Side-chain changes in a minibinder against a phage Fe2OG dioxygenase

The target was the Fe2OG dioxygenase domain-containing protein of Synechococcus phage ACG-2014b.

Target sequence: MKKILFVENFLSQEECEFCINFFDSKMGDSFQYGDNNTTPLDLLPYEKDFSIFNERTINLCKSLYPSEYTISNNELVKWYPGISSMKLHLDFSTDIWSAIVYLNDGYYGGKTFFENTMEITPKKGSIVLFSGSKIPHGVTPLINGNRYTLAYWISENV

Starting minibinder: VKQRITLYLEDGSVVEVLVFDDDRVDVFYYSKDGELLESQTIQIDDPDSFHTFEEVREYVDNFIENYLR

Backbone model:
């Protein structure tokens, strides 16, 4: 069953600003590229600082399917206009849930999209949750404005 | 409205859940064509208040138990 869950006001405005400020404090003006031309900050070393968000996201996963979950990875990600995008792909088969928290909005492009042509319009503080190992997805090119996201990949405990 | 939750189901139907500051919850179930099939108001602290279409009952029960409570 391929479900997509969208929750507005998942993070408060203040919580979104905390995440952006946390990214900027750790990364400063760092500019790192990969296939997506983004700058990720790995959050596994900062589990204590993100525990409230981690728990909230796990409870959201349980609302779709009750189970015991582990965060396989989580990242704060900065996206840059003119260069950042993510091609249509599937996540690792062991990651049952993928979640994207939109930490800001007002940018142009940079929309999460799915193979079924559905797009998520970013709204600050909202989250989209889906099975990224089963639903092909990507991010449209970011045209104008910076984009910050909090991303989760979540596996089921063995 | 404290939170708005939208679940897009595989068959194209949609469940919308509105959570209010007084812990009242409105649940709306829409067909793939956008037609409202059912709506219900639930009190989070009253387990007997919930009556909805069988098709979405499991989701709404899980959501209340695992996310709102």

All structures and outcomes described here were computed, and none was measured experimentally.

The first variant was I5F+N62E. The binder's Ile5, on its first strand, lay against target Leu5 and Val7, and its helical Asn62 against target Ser63 and Pro66. The variant underperformed the starting design in silico. Phe5 kept Val7 but not Leu5, and Glu62 found no steady partner, so either change could have weakened the packing. Neither was kept.

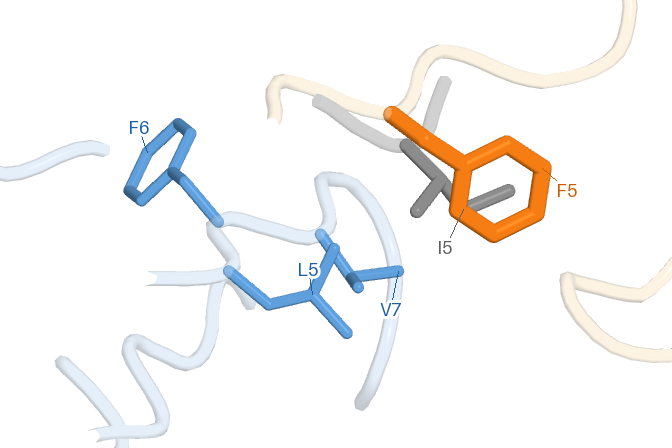
I5F beside target Leu5, Phe6 and Val7, with the old side chain gray, the new one orange and target residues blue. These views use one predicted model apiece and draw its polar contacts as dashes; the text counts only contacts that most of the models share.

In L9Y+F53L, the binder's strand residue Leu9 had touched target Lys3, while its helical Phe53 had no lasting target contact. A large loss was predicted. Tyr9 still met Lys3 and Leu53 reached target Leu60 and Ser63, but the pose shifted and binder Asn62 left the target. That rearrangement may have cost more than it offered, and the starting design stood.

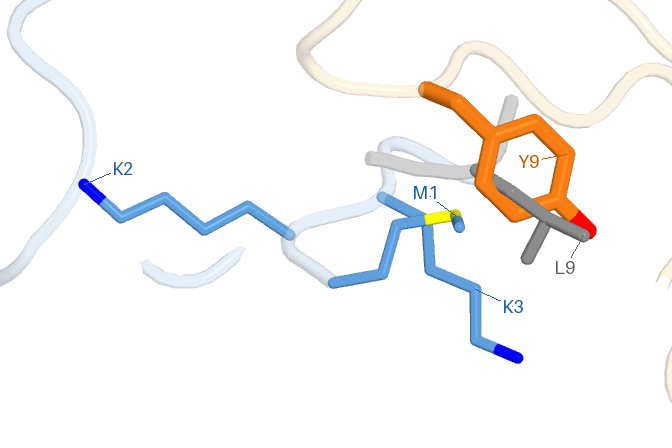
L9Y beside target Met1, Lys2 and Lys3.

S49P+F50S altered neighboring residues of the binder's helix, neither in steady contact with the target. The modelled interface improved, and this became the best design so far. In a shifted pose, Pro49 rested on target Val7, while Ser50 packed on target Asn59 and hydrogen-bonded to the backbone of Asn59 and Leu60. Binder Phe53 also came into contact. A small polar residue plausibly let the helix settle against the target, although proline's share cannot be separated from serine's.

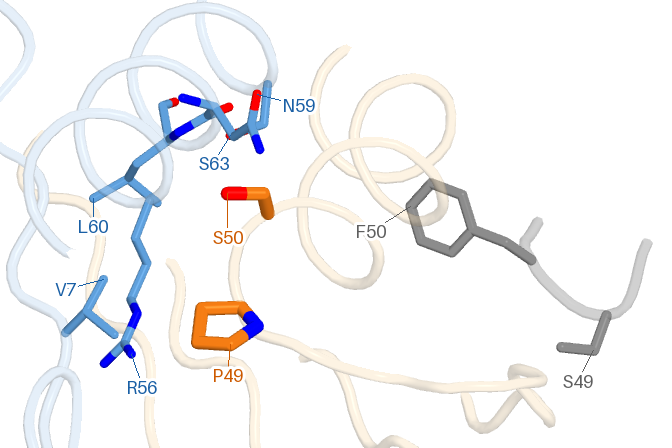
S49P+F50S with target Val7, Asn59, Leu60 and Ser63, the old binder laid onto the new pose.

R4P+E10I came next. Binder Arg4 had paired its backbone with target Glu8, packed against it and formed a salt bridge with it; binder Glu10, in the loop after the strand, touched target Lys2. The pair was predicted to be very harmful and was dropped. Pro4 retained backbone bonding and packing but no salt bridge, and Ile10 only grazed the target. Proline's poor fit to strands may have compounded the loss of charge pairing.

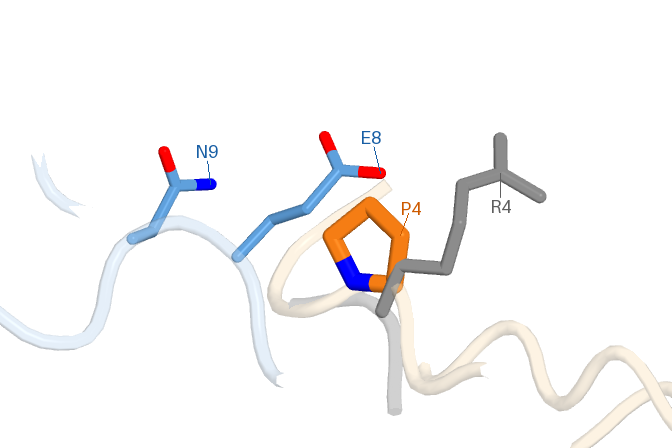
R4P beside target Glu8 and Asn9.

F53L was then tried alone, at a point when binder Phe53 lay against target Leu5, Ser63 and Leu64. It produced a predicted gain and was carried forward. Leu53 kept Leu5 and Ser63, binder Glu54 reached Ser63, and binder Lys2 regained a backbone hydrogen bond to target Asn9. The smaller hydrophobic residue probably seated the helix better. Its earlier appearance had involved both Tyr9 and a different pose.

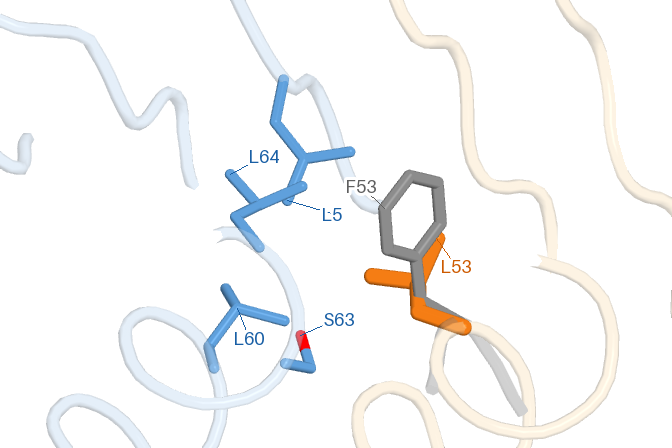
F53L among target Leu5, Leu60, Ser63 and Leu64.

T6W+E10T replaced binder Thr6, whose backbone paired with target Phe6, and binder Glu10, which touched target Lys2. The variant underperformed the best design so far by a wide margin in silico and was discarded. Trp6 added packing on Phe6 and Thr10 still met Lys2, but binder Arg4 now lay near target Lys123. Repulsion between those positive charges, the indole's bulk or the missing acid could each have contributed.

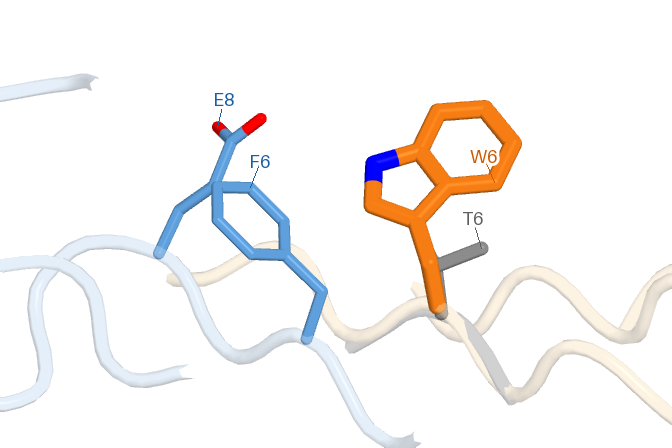
T6W beside target Phe6 and Glu8.

In L9A+E10K, the outgoing binder residues Leu9 and Glu10 had rested on target Lys3 and Lys2, respectively. The combination was expected to hurt and was not adopted. Ala9 lost Lys3 and hardly reached Lys2, while Lys10 packed on Lys2. Less hydrophobic cover and an added positive charge both seemed ill suited to this lysine-bearing end of the target.

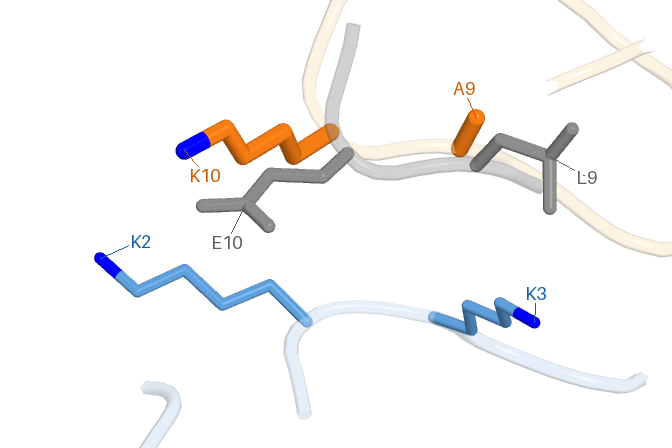
L9A+E10K beside target Lys2 and Lys3.

T6L revisited binder Thr6 and its backbone pairing with target Phe6. The change was predicted to be harmless but no improvement, so threonine stayed. Leu6 preserved the pairing and added packing on Phe6, which suggested that this position contributed mainly through its backbone.

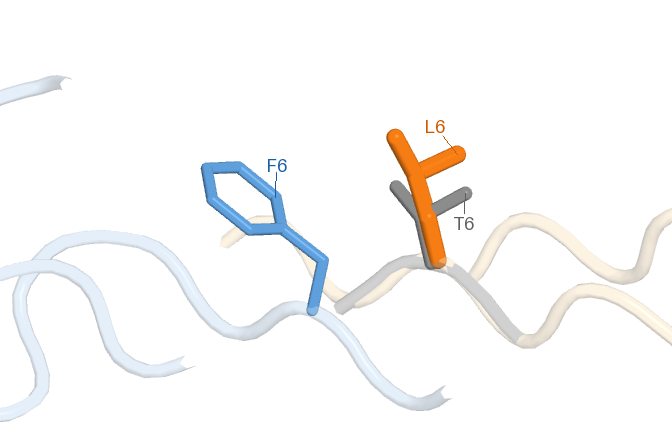
T6L beside target Phe6.

Q3K+E54N changed binder Gln3, hydrogen-bonded to the backbone of target Glu8, and binder Glu54, which lay on target Ser63. The modelled interface deteriorated sharply, and both were rejected. Lys3 of the binder packed on target Val7 without that bond, Asn54 had no stable contact, and binder Pro49 and Ser50 lost target Val7 and Asn59. Strand and helix both appeared to loosen.

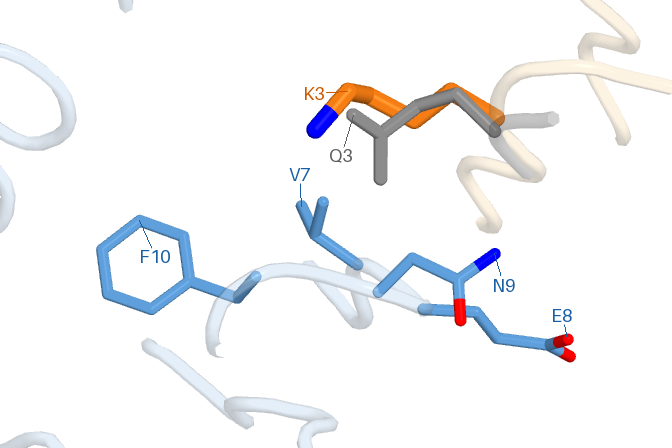
Q3K beside target Val7, Glu8, Asn9 and Phe10.

L7V shortened binder Leu7, a strand residue touching target Lys3 and Leu5. This gave a large predicted loss, and leucine was retained. Val7 of the binder still met Lys3 but no longer Leu5, and a new salt bridge between binder Asp61 and target Lys3 did not compensate. Valine was probably too short to fill the hydrophobic space.

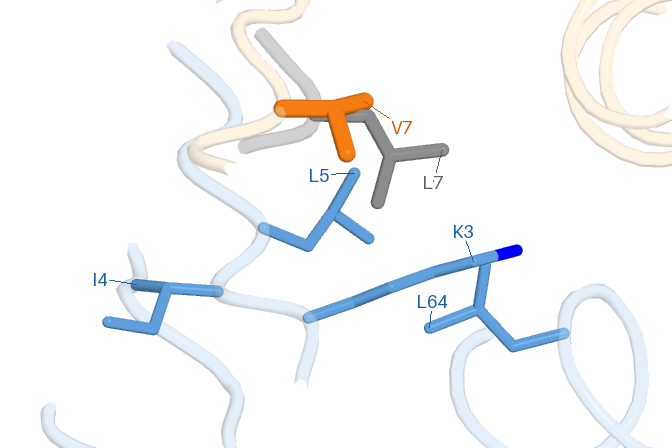
L7V among target Lys3, Ile4, Leu5 and Leu64.

L9E+E54Q exchanged binder Leu9, on target Lys3, and binder Glu54, on target Ser63. The pair was expected to hurt considerably and was set aside. Glu9 formed a salt bridge with Lys3, but Gln54 only brushed Ser63, and binder Ser50 lost its hydrogen bonds to the target backbone. An exposed ion pair may have been poor compensation for hydrophobic packing and a well-seated helix.

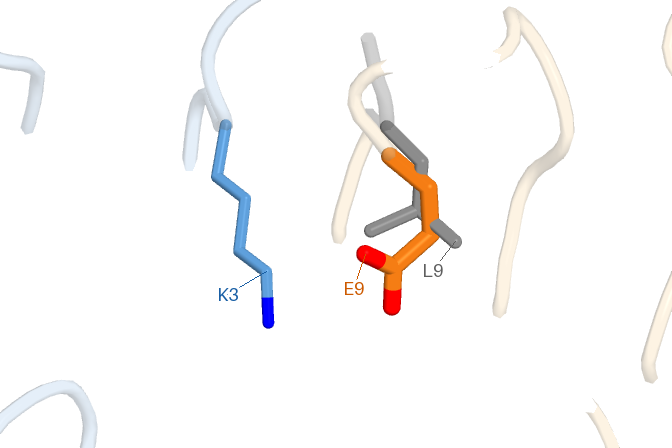
L9E beside target Lys3.

I5F was next made alone, with binder Ile5 now touching only target Val7. It was predicted to be strongly harmful and was not kept. Phe5 still met Val7, but binder Pro49 lost that same residue and binder Ser50 lost its bond to target Asn59. The ring probably crowded the space shared by the binder's strand and helix.

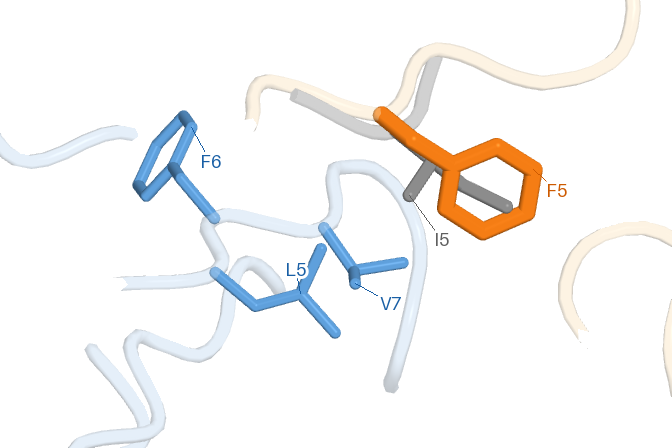
I5F beside target Leu5, Phe6 and Val7.

K2A+L7F replaced binder Lys2, whose backbone bonded to target Asn9, and binder Leu7, which lay on target Lys3 and Leu5. The variant fell far short in silico and was abandoned. Ala2 scarcely touched Asn9. Phe7 kept both of leucine's partners, yet binder Pro49 lost its packing and Ser50 its hydrogen bonds, as though the larger residue had displaced the helix.

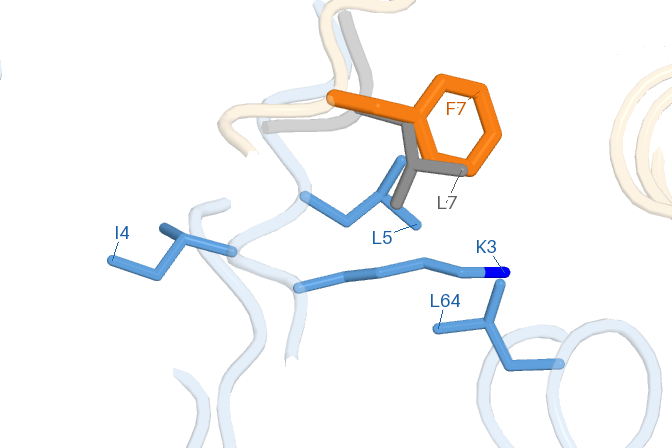
L7F among target Lys3, Ile4, Leu5 and Leu64.

R4Y+E10G removed binder Arg4, the salt-bridge partner of target Glu8, and binder Glu10, the neighbor of target Lys2. The result was a predicted loss, and neither change was adopted. Tyr4 maintained backbone pairing and packing with Glu8, while Gly10 gained a backbone bond to Lys2. That bond apparently did not make up for removing charged side chains that complemented the target's.

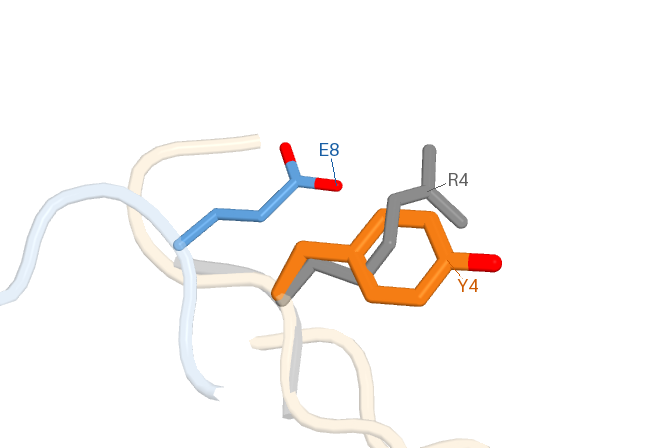
R4Y beside target Glu8.

I5V trimmed binder Ile5 where it met target Val7. It was expected neither to help nor to hurt, and isoleucine remained. The pose shifted, with Val5 touching target Leu5 as well as Val7, while binder Pro49 left Val7. Gains and losses seemed to balance, consistent with a position that accepted compact, branched hydrophobic residues.

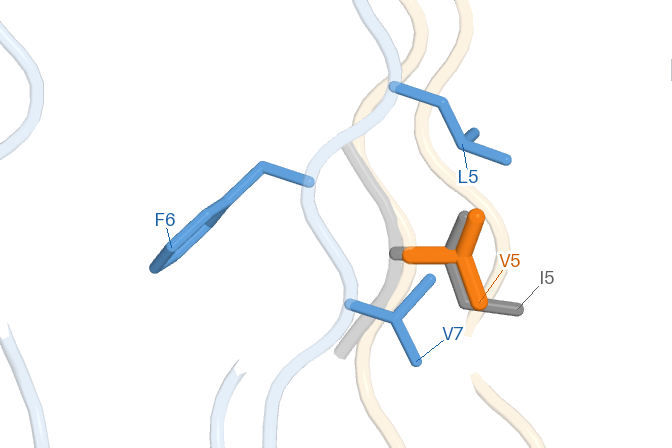
I5V beside target Leu5, Phe6 and Val7.

R4M+I5E changed adjacent binder strand residues: Arg4, paired with target Glu8, and Ile5, packed on target Val7. The predicted loss was severe, and the variant was discarded. The model could not place the binder reliably, so no new contacts could be read. Removing the salt bridge while putting an acid against a hydrophobic surface was a plausible cause.

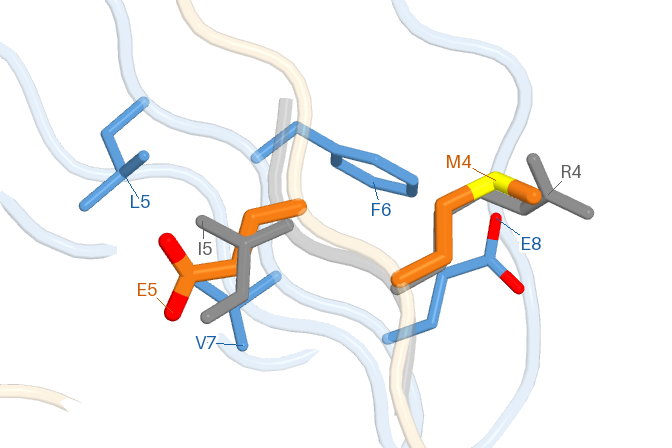
R4M+I5E beside target Leu5, Phe6, Val7 and Glu8.

K2F replaced binder Lys2, which bonded through its backbone to target Asn9. The modelled interface deteriorated markedly, so lysine was kept. Phe2 made only glancing contact with Asn9, and binder Pro49 and Ser50 lost target Val7 and Asn59. The contacts did not explain why so peripheral a change disturbed the helix.

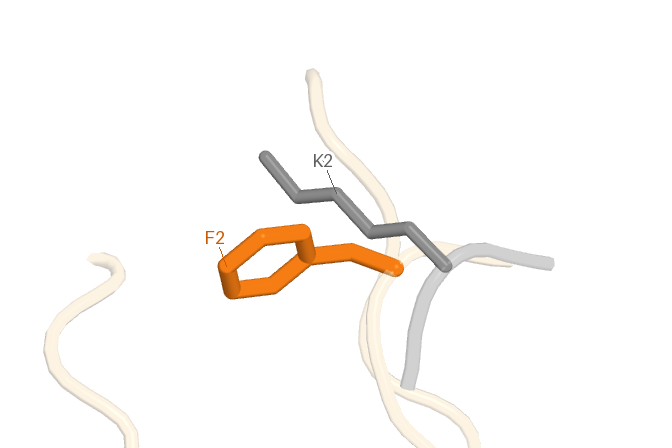
K2F, with no target residue close enough to be drawn.

L7F was then made by itself, replacing the binder leucine that touched target Lys3 and Leu5. It too was compared with the best design so far, which it underperformed badly in silico, and it was rejected. Phe7 touched only Leu5, while binder Gln3, Pro49 and Ser50 all lost contacts. Taken with valine, this suggested a space closely matched to leucine.

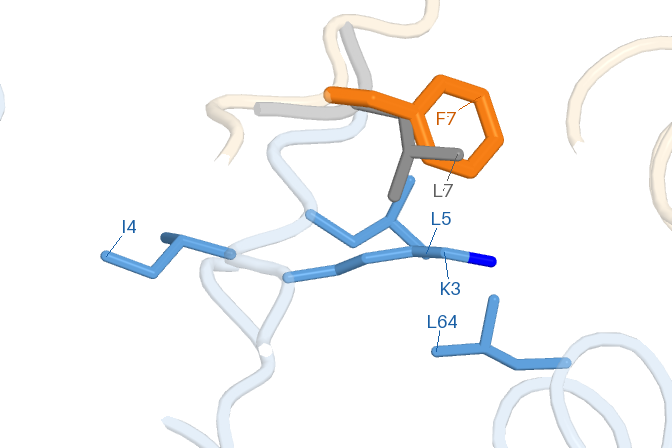
L7F among target Lys3, Ile4, Leu5 and Leu64.

L9F+V17I changed binder Leu9, on target Lys3, and binder Val17, a second-strand residue without steady target contact. The pair was predicted to be helpful and was carried forward. Phe9 covered target Met1 as well as Lys3, binder Glu10 gained a backbone bond to target Lys2, and binder Arg57 reached target Pro66, although binder Lys2 lost its bond to target Asn9. The ring may have secured the strand's end, but Ile17, still away from the target, could have helped indirectly. Because the earlier tyrosine came with another change and another pose, its hydroxyl could not be blamed for the contrast.

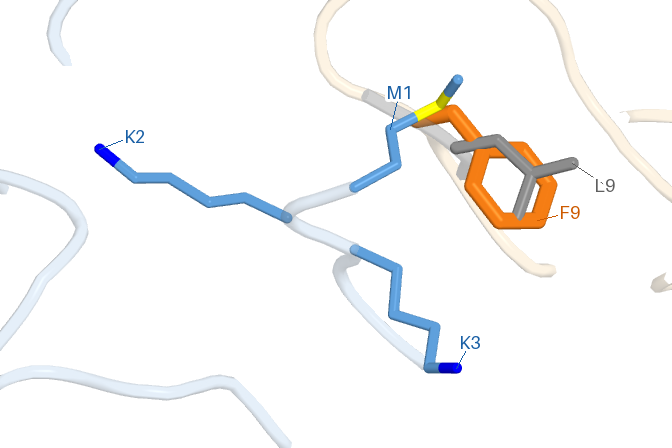
L9F beside target Met1, Lys2 and Lys3.

The best design overall carried L9F+V17I+S49P+F50S+F53L. It far outperformed the starting design in silico, and its interface was predicted with confidence.

Final sequence: VKQRITLYFEDGSVVEILVFDDDRVDVFYYSKDGELLESQTIQIDDPDPSHTLEEVREYVDNFIENYLR

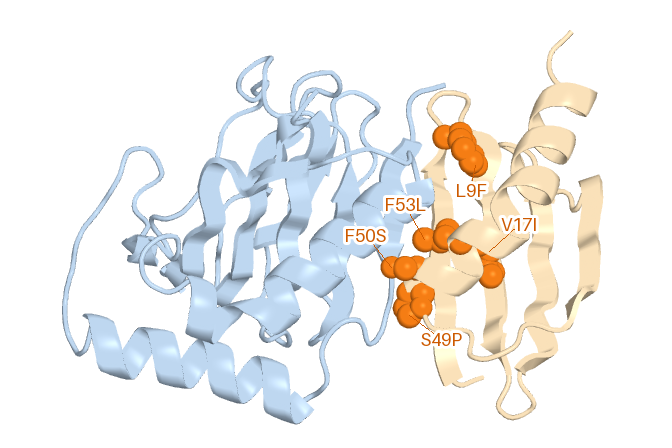
The final complex, with the target pale blue, the binder pale orange and side chains that differ from the start as orange spheres.

The predictions favored a binder strand paired along the target's N-terminal residues, with binder positions 4, 6, 8 and 10 bonded backbone to backbone with target Glu8, Phe6, Ile4 and Lys2. On this strand they favored Arg4 for its salt bridge to target Glu8, isoleucine or valine at position 5, and leucine specifically at position 7. Position 6 accepted threonine or leucine. Phe9 suited target Met1 and Lys3, and Gln3 and Glu10 appeared worth keeping, although those three positions, like position 4, were only changed in pairs. Binder Tyr8, lying on target Ile4 and Met118, was never varied.

On the binder's helix, the predictions favored Pro49 against target Val7 together with a small, hydrogen-bonding Ser50 at target Asn59 and Leu60. They preferred leucine to phenylalanine at position 53, against target Leu5 and Ser63, with binder Glu54 and Arg57 extending the contact to target Ser63 and Pro66. They disfavored phenylalanine at binder positions 2, 5 and 7, valine at 7, and variants that removed Arg4 or put charge at 5 or 9. Many of the largest predicted losses coincided with the loosening of Pro49 and Ser50, so a new local contact seemed of little value if it unseated the helix.